Biochemist: A tryptophan on one of the target's helices is the most distinctive residue of this site. The target is an acetyltransferase from Hahella: MYRCGFKTRRLYVYNLRCVTSTGEGDDLYRDVLRIITPSTTRFAPDDWRRVINRQDAKSWLEDRLAESPVYVVKQIATSAAVGFIFLHPIPLPLELTEWRLGYILGESYWSQGLGTELMEGIIGWARQNKGVAKISCGVARENAASVKMLERNNFHLASNHSGTVFYEYPIEQAELQME

The starting design is a 67-residue minibinder: MILPPWLQGNMPPEENIRALQELVAYLEAYLREAERSGASEADIRRIRSQLEHTRRLLRLVQRRAAR

Computed backbone of the complex, before any changes:
Amino acid sequence: MYRCGFKTRRLYVYNLRCVTSTGEGDDLYRDVLRIITPSTTRFAPDDWRRVINRQDAKSWLEDRLAESPVYVVKQIATSAAVGFIFLHPIPLPLELTEWRLGYILGESYWSQGLGTELMEGIIGWARQNKGVAKISCGVARENAASVKMLERNNFHLASNHSGTVFYEYPIEQAELQME
Amino acid sequence: MILPPWLQGNMPPEENIRALQELVAYLEAYLREAERSGASEADIRRIRSQLEHTRRLLRLVQRRAAR
């Protein structure tokens, strides 16, 4: 069972289901429209670049929630939503788990160290969750900023397919105890 | 931006579908081994739950690719 979210110095991250328990108002869909733009979705499926109105934002969000848990990333100082996290837990042997991760940050929040800070927070959060053995993610090779952020956070290149590079961060487990 | 494997826009849709098919096969094999080896009921439930979810995700992605 995963914690509902985490905080960093500038960011507060929590499960969108926790937010939706307080309402799915127009603010949430406006947040989607601010974050999901042609620039932030350059390497996403084509239909992400066609999210232009409230109905598109609602449909986009419903699709993401059908695929995985979704977390909203908020800036603590302003309470503004600045991004989303997609988290896909995959069971591994010995009751371990792999976290397959995606995230997106709105363009106005780029180049402020927030991507690096967010990933540091995710790693710390994974360590707080028993049995998370690694975090993995894919990034377009041409997305130099994200590649640099992953390498700065000590992710290791695991594979390369058709211009997508896949990175992993292993998480050390406490010694196994005989039962 | 970092994306889950099935949402990689710079990969052909059939490769994304294949990746999900491989994950389903992994989870099916893992579930059989967990049942055979006497894994805890909680562990079996979490594997089965993720397998069912991944099967639904595969169908969703296949429908999108067919449009």

How do they meet?

Structural biologist: The binder's N-terminal loop lies against that tryptophan, Trp48, while its two helices meet the target around Pro91 and Glu67. Every structure and outcome here is computed, with no experiment to confirm it.

Biochemist: Take binder arginine 64 to methionine. Which is predicted to bind more tightly, this candidate or the parent sequence?

Structural biologist: The parent sequence, by far. In the binder's second helix, Arg64 forms salt bridges with target Asp63 and Glu67, despite the target's own Arg64 nearby. Methionine cannot pair with those acids, and the candidate has no reliable pose.

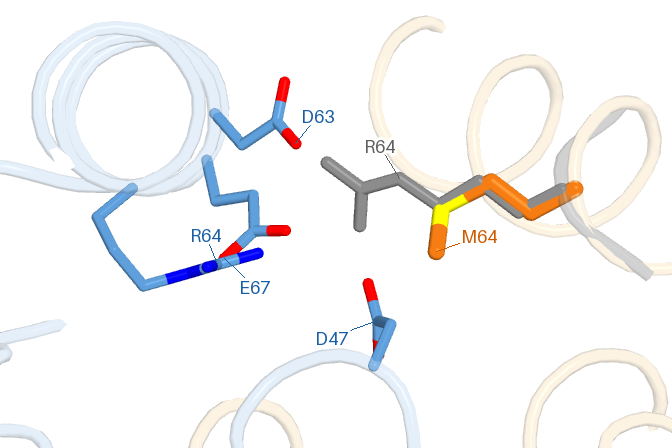
Arginine 64 to methionine, overlaid on the parent pose near target Asp63, Arg64 and Glu67, with the old side chain gray, the new orange and target residues blue. Only one of the repeated predictions is pictured each time, with dashes for its possible hydrogen bonds; only those that persist from model to model count as bonds in the text.

Biochemist: How does leucine 57 to arginine compare?

Structural biologist: Predicted binding is much weaker. Binder Leu57, on the same helix, packs against target Glu67. Arginine might seem a natural partner for an acid, but no dependable pose emerges, so the packing may matter more.

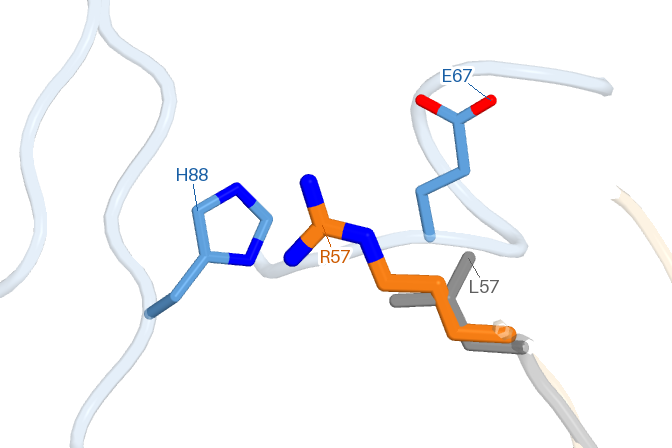
Leucine 57 to arginine, overlaid on the parent pose near target Glu67 and His88.

Biochemist: Would you expect glutamine 8 to serine to help?

Structural biologist: No, predicted engagement is about the same. This binder loop position trades packing on target Thr164 for a hydrogen bond to it, apparently an even exchange. Gln8 stays.

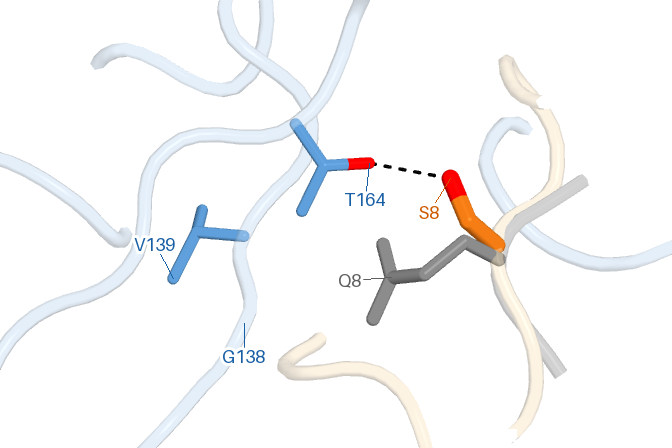
Glutamine 8 to serine, with target Gly138, Val139 and Thr164.

Biochemist: Is glutamine 50 to isoleucine an improvement or a liability?

Structural biologist: A predicted liability. Both side chains rest on target Pro91, but with isoleucine, binder Ile47 leaves that proline, and binder Arg46 loses its hold on target Glu95 and the Leu92 backbone. The branched side chain may unsettle its helix neighbours.

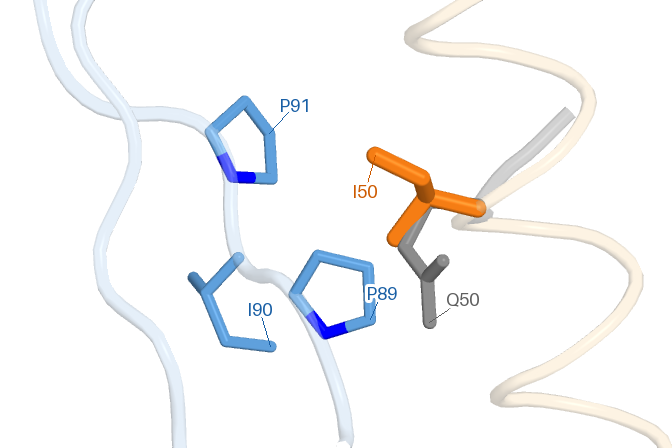
Glutamine 50 to isoleucine, with target Pro89, Ile90 and Pro91.

Biochemist: Does arginine 64 to histidine favour or disfavour binding?

Structural biologist: It strongly disfavours it in the prediction. Shorter and mostly uncharged, histidine only grazes target Asp63 and Glu67. Together with methionine, it suggests that these acids need a long, positive partner.

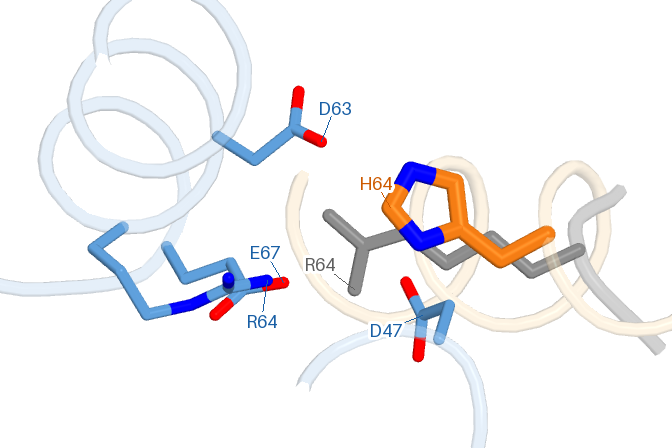
Arginine 64 to histidine, with target Asp63, Arg64 and Glu67.

Biochemist: Good or bad for binding: leucine 23 to arginine?

Structural biologist: Very bad, as modelled. Leu23, in the binder's first helix, packs on target Ile90, while the candidate finds no convincing pose. A positive charge probably fits poorly against that hydrophobic residue, with target Arg100 close by.

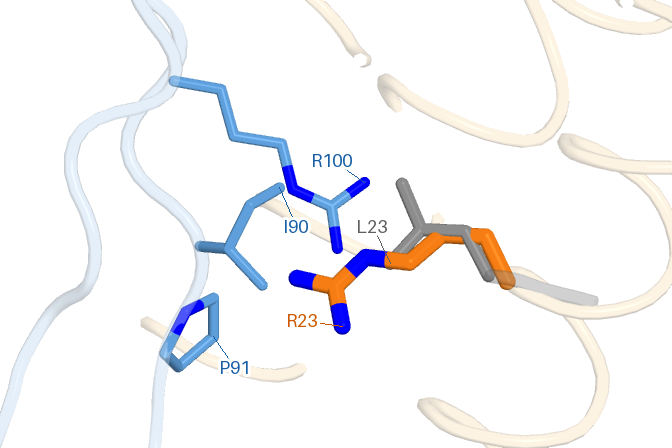
Leucine 23 to arginine, overlaid on the parent pose near target Ile90, Pro91 and Arg100.

Biochemist: With arginine 46 to lysine, which binds more tightly, candidate or parent sequence?

Structural biologist: The parent sequence is predicted to. Binder Arg46 packs on target Pro91 and Glu95 and hydrogen-bonds to the backbone of Leu92 and Leu96. Lysine keeps the charge but merely brushes Pro91, so arginine's broad guanidinium group seems to be what counts.

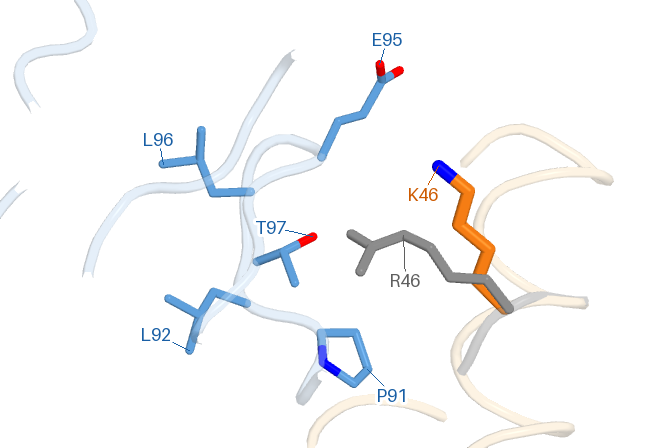
Arginine 46 to lysine, with target Pro91, Leu92, Glu95 and Leu96.

Biochemist: Describe how aspartate 43 to glutamate fares.

Structural biologist: It is predicted to bind more tightly, and becomes the parent sequence. Either acid, early in the binder's second helix, packs on target Glu95 despite the like charge, and binder Ile47 now loses touch with target Pro91. The contacts don't explain the gain, though glutamate generally suits helices better.

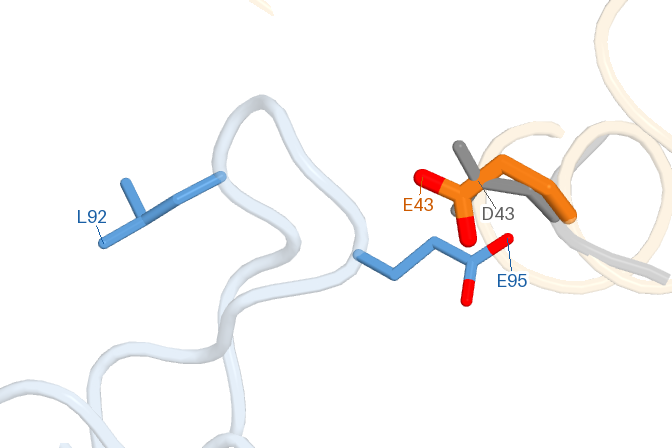
Aspartate 43 to glutamate, with target Leu92 and Glu95.

Biochemist: Should leucine 3 to histidine help engagement?

Structural biologist: No, it is expected to hinder it. Leu3, in the binder's loop, packs on target Ala44 and Trp48, and shares a backbone hydrogen bond with Gly138. Histidine gives these up for contact with target Phe43, suggesting that a nonpolar side chain helps seat the loop.

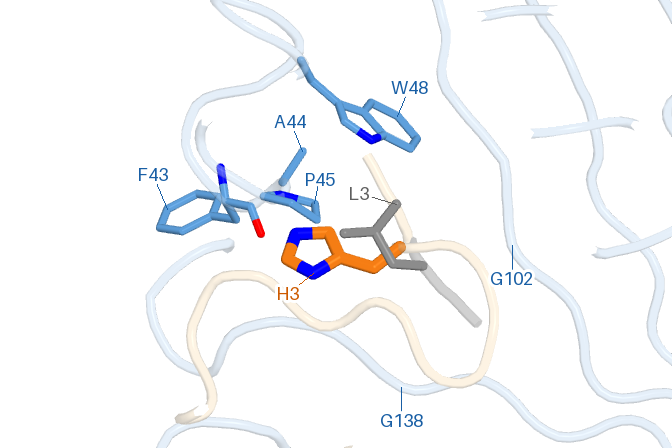
Leucine 3 to histidine, with target Phe43, Ala44, Trp48 and Gly138.

Biochemist: Does leucine 57 to glutamate improve binding, or is it a liability?

Structural biologist: It's a large predicted liability, with no trustworthy pose. An acid replaces the leucine lying against target Glu67. Repulsion may contribute, but since arginine also does badly, losing the nonpolar packing is the likelier shared cause.

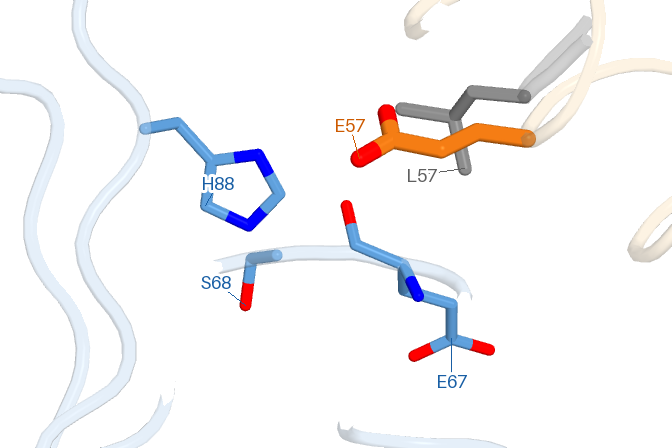
Leucine 57 to glutamate, with target Glu67, Ser68 and His88.

Biochemist: Comment on glutamate 43 to lysine.

Structural biologist: It heavily disfavours predicted binding. Binder Lys43 and Arg46 both gain salt bridges to target Glu95, but Arg46 loses its packing on Pro91 and Glu95 and its bond to the Leu92 backbone. An acid at 43 may help position Arg46, which could matter more than matching charges.

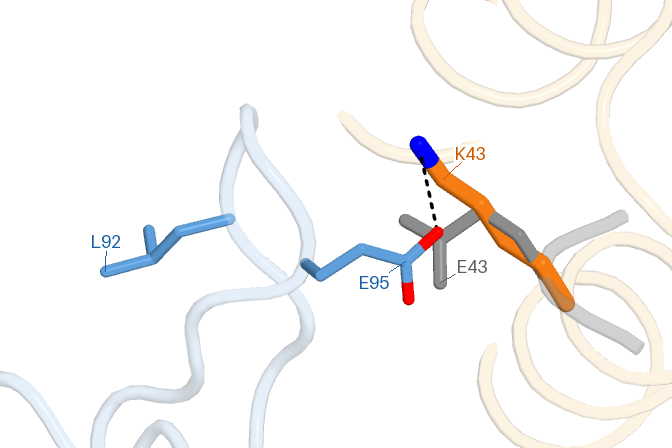
Glutamate 43 to lysine, with target Leu92 and Glu95.

Biochemist: Good or bad: leucine 7 to methionine?

Structural biologist: Neither, in the prediction. Both side chains pack from the binder's loop onto target Trp48. Methionine also reaches target Arg64, to no evident benefit, so Leu7 stays.

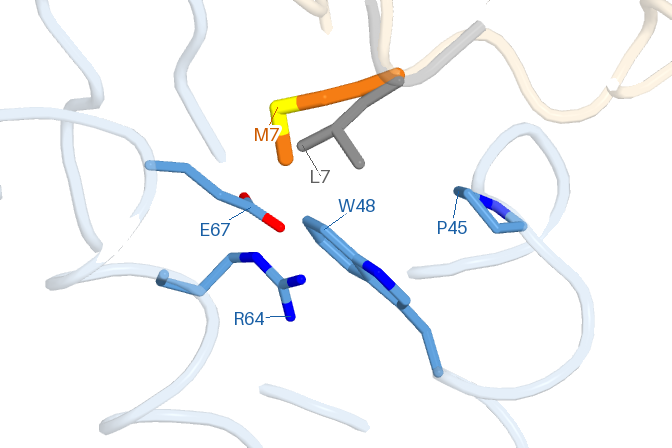
Leucine 7 to methionine, with target Trp48, Arg64 and Glu67.

Biochemist: Compare tryptophan 6 to glutamate with the parent sequence. Which binds more tightly?

Structural biologist: The candidate, by a wide predicted margin, so it becomes the parent sequence. Binder Trp6 lies against target Glu67 and Ser68, whereas Glu6 hydrogen-bonds to target His88 and forms a salt bridge with Arg100. Binder Ile2 and Pro4 also gain packing on target Leu101, though a few contacts elsewhere go. Pairing an acid with that basic patch plausibly anchors the loop.

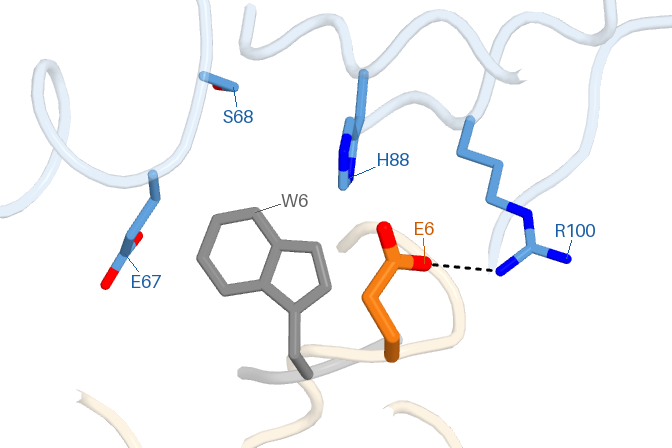
Tryptophan 6 to glutamate, with target Glu67, Ser68, His88 and Arg100.

Biochemist: How does asparagine 10 to lysine bind by comparison?

Structural biologist: More weakly, as computed. Asn10, in the binder's loop, packs on target Ala140 and hydrogen-bonds to the Gly163 backbone. Lysine turns instead to target Phe43 and the Arg42 backbone, bringing its charge near Arg49. Both the lost contacts and that repulsion may cost it.

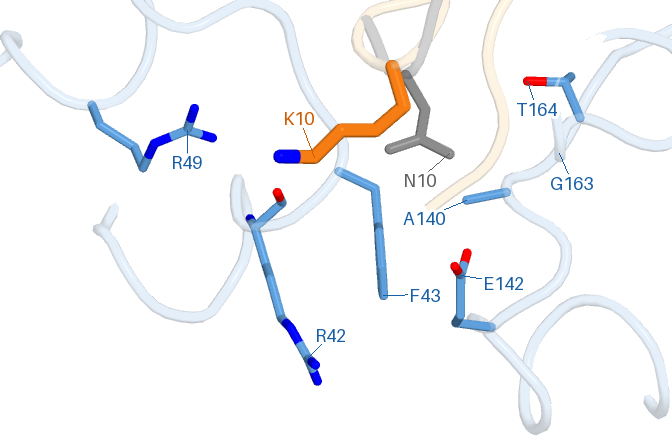
Asparagine 10 to lysine, with target Arg42, Phe43, Arg49, Ala140 and Gly163.

Biochemist: Would you expect leucine 57 to isoleucine to help?

Structural biologist: No, it should hinder predicted binding, though less severely than the charged replacements. Isoleucine still packs on target Glu67, but binder Leu7 loses contact with that residue. Shape apparently matters here as well as hydrophobicity.

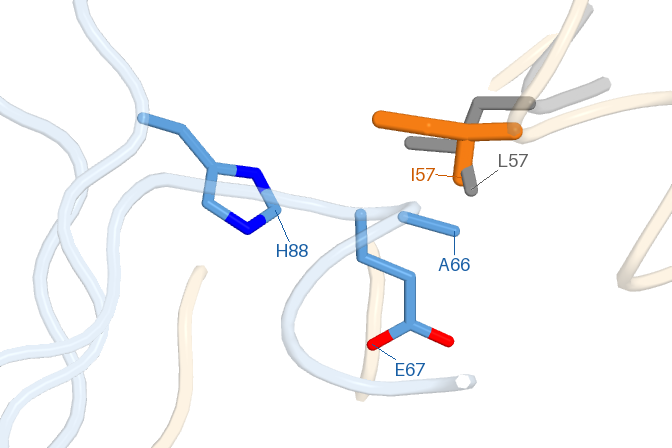
Leucine 57 to isoleucine, with target Ala66, Glu67 and His88.

Biochemist: Is leucine 23 to methionine an improvement or a liability?

Structural biologist: A predicted liability, milder than arginine. Both leucine and methionine pack on target Ile90 and Arg100, and binder Arg46 even regains its bond to the target's Leu92 backbone. The contacts leave the decline unexplained.

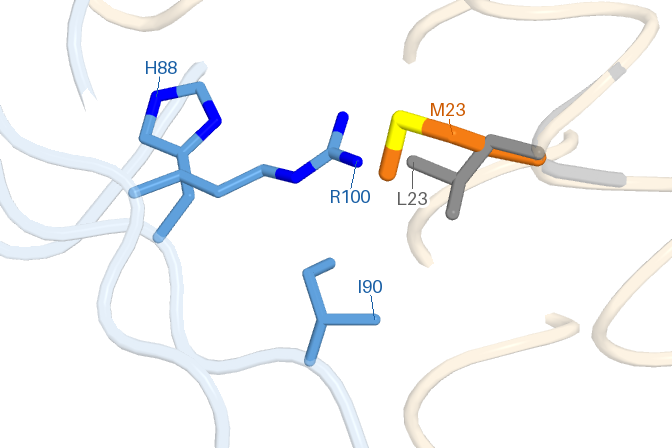
Leucine 23 to methionine, with target His88, Ile90 and Arg100.

Biochemist: Which design comes out best overall?

Structural biologist: The one carrying aspartate 43 to glutamate and tryptophan 6 to glutamate, with a confidently modelled interface and far better predicted binding than the start: MILPPELQGNMPPEENIRALQELVAYLEAYLREAERSGASEAEIRRIRSQLEHTRRLLRLVQRRAAR

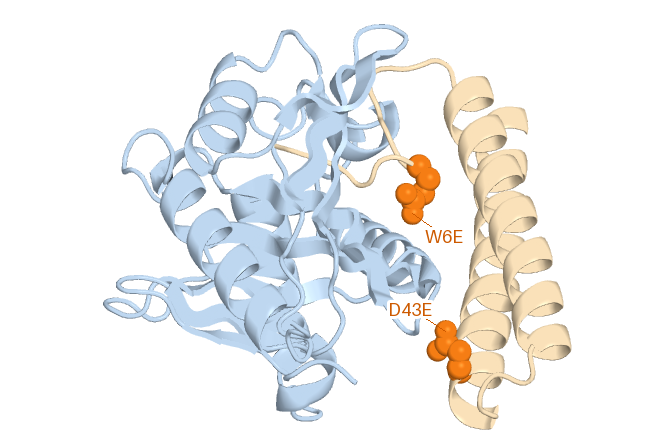
The final complex, with the target pale blue, the binder pale orange and the changed side chains, Glu6 and Glu43, as orange spheres.

Biochemist: So what does this target want from a binder?

Structural biologist: In the binder's loop, the predictions favour an acid at 6 for target His88 and Arg100, leucine at 3 and leucine or methionine at 7 near Trp48, and asparagine at 10 by Gly163. Position 8 accepts glutamine or serine. The backbones of binder Ile2 and Leu3 bond to target Tyr103 and Gly138, although position 2 is untested.

On the helices, they favour leucine at 23 against target Ile90, arginine at 46 and glutamine at 50 around Pro91, and glutamate at 43 beside Glu95. Leucine at 57 covers target Glu67, and arginine at 64 pairs with Asp63 and Glu67.

They argue against charge at 23 or 57, lysine at 10 or 43, and removing the charge at 64. Even conservative swaps at 23, 46 and 57 weaken predicted binding, and a new salt bridge may not pay if it displaces a well-seated neighbour.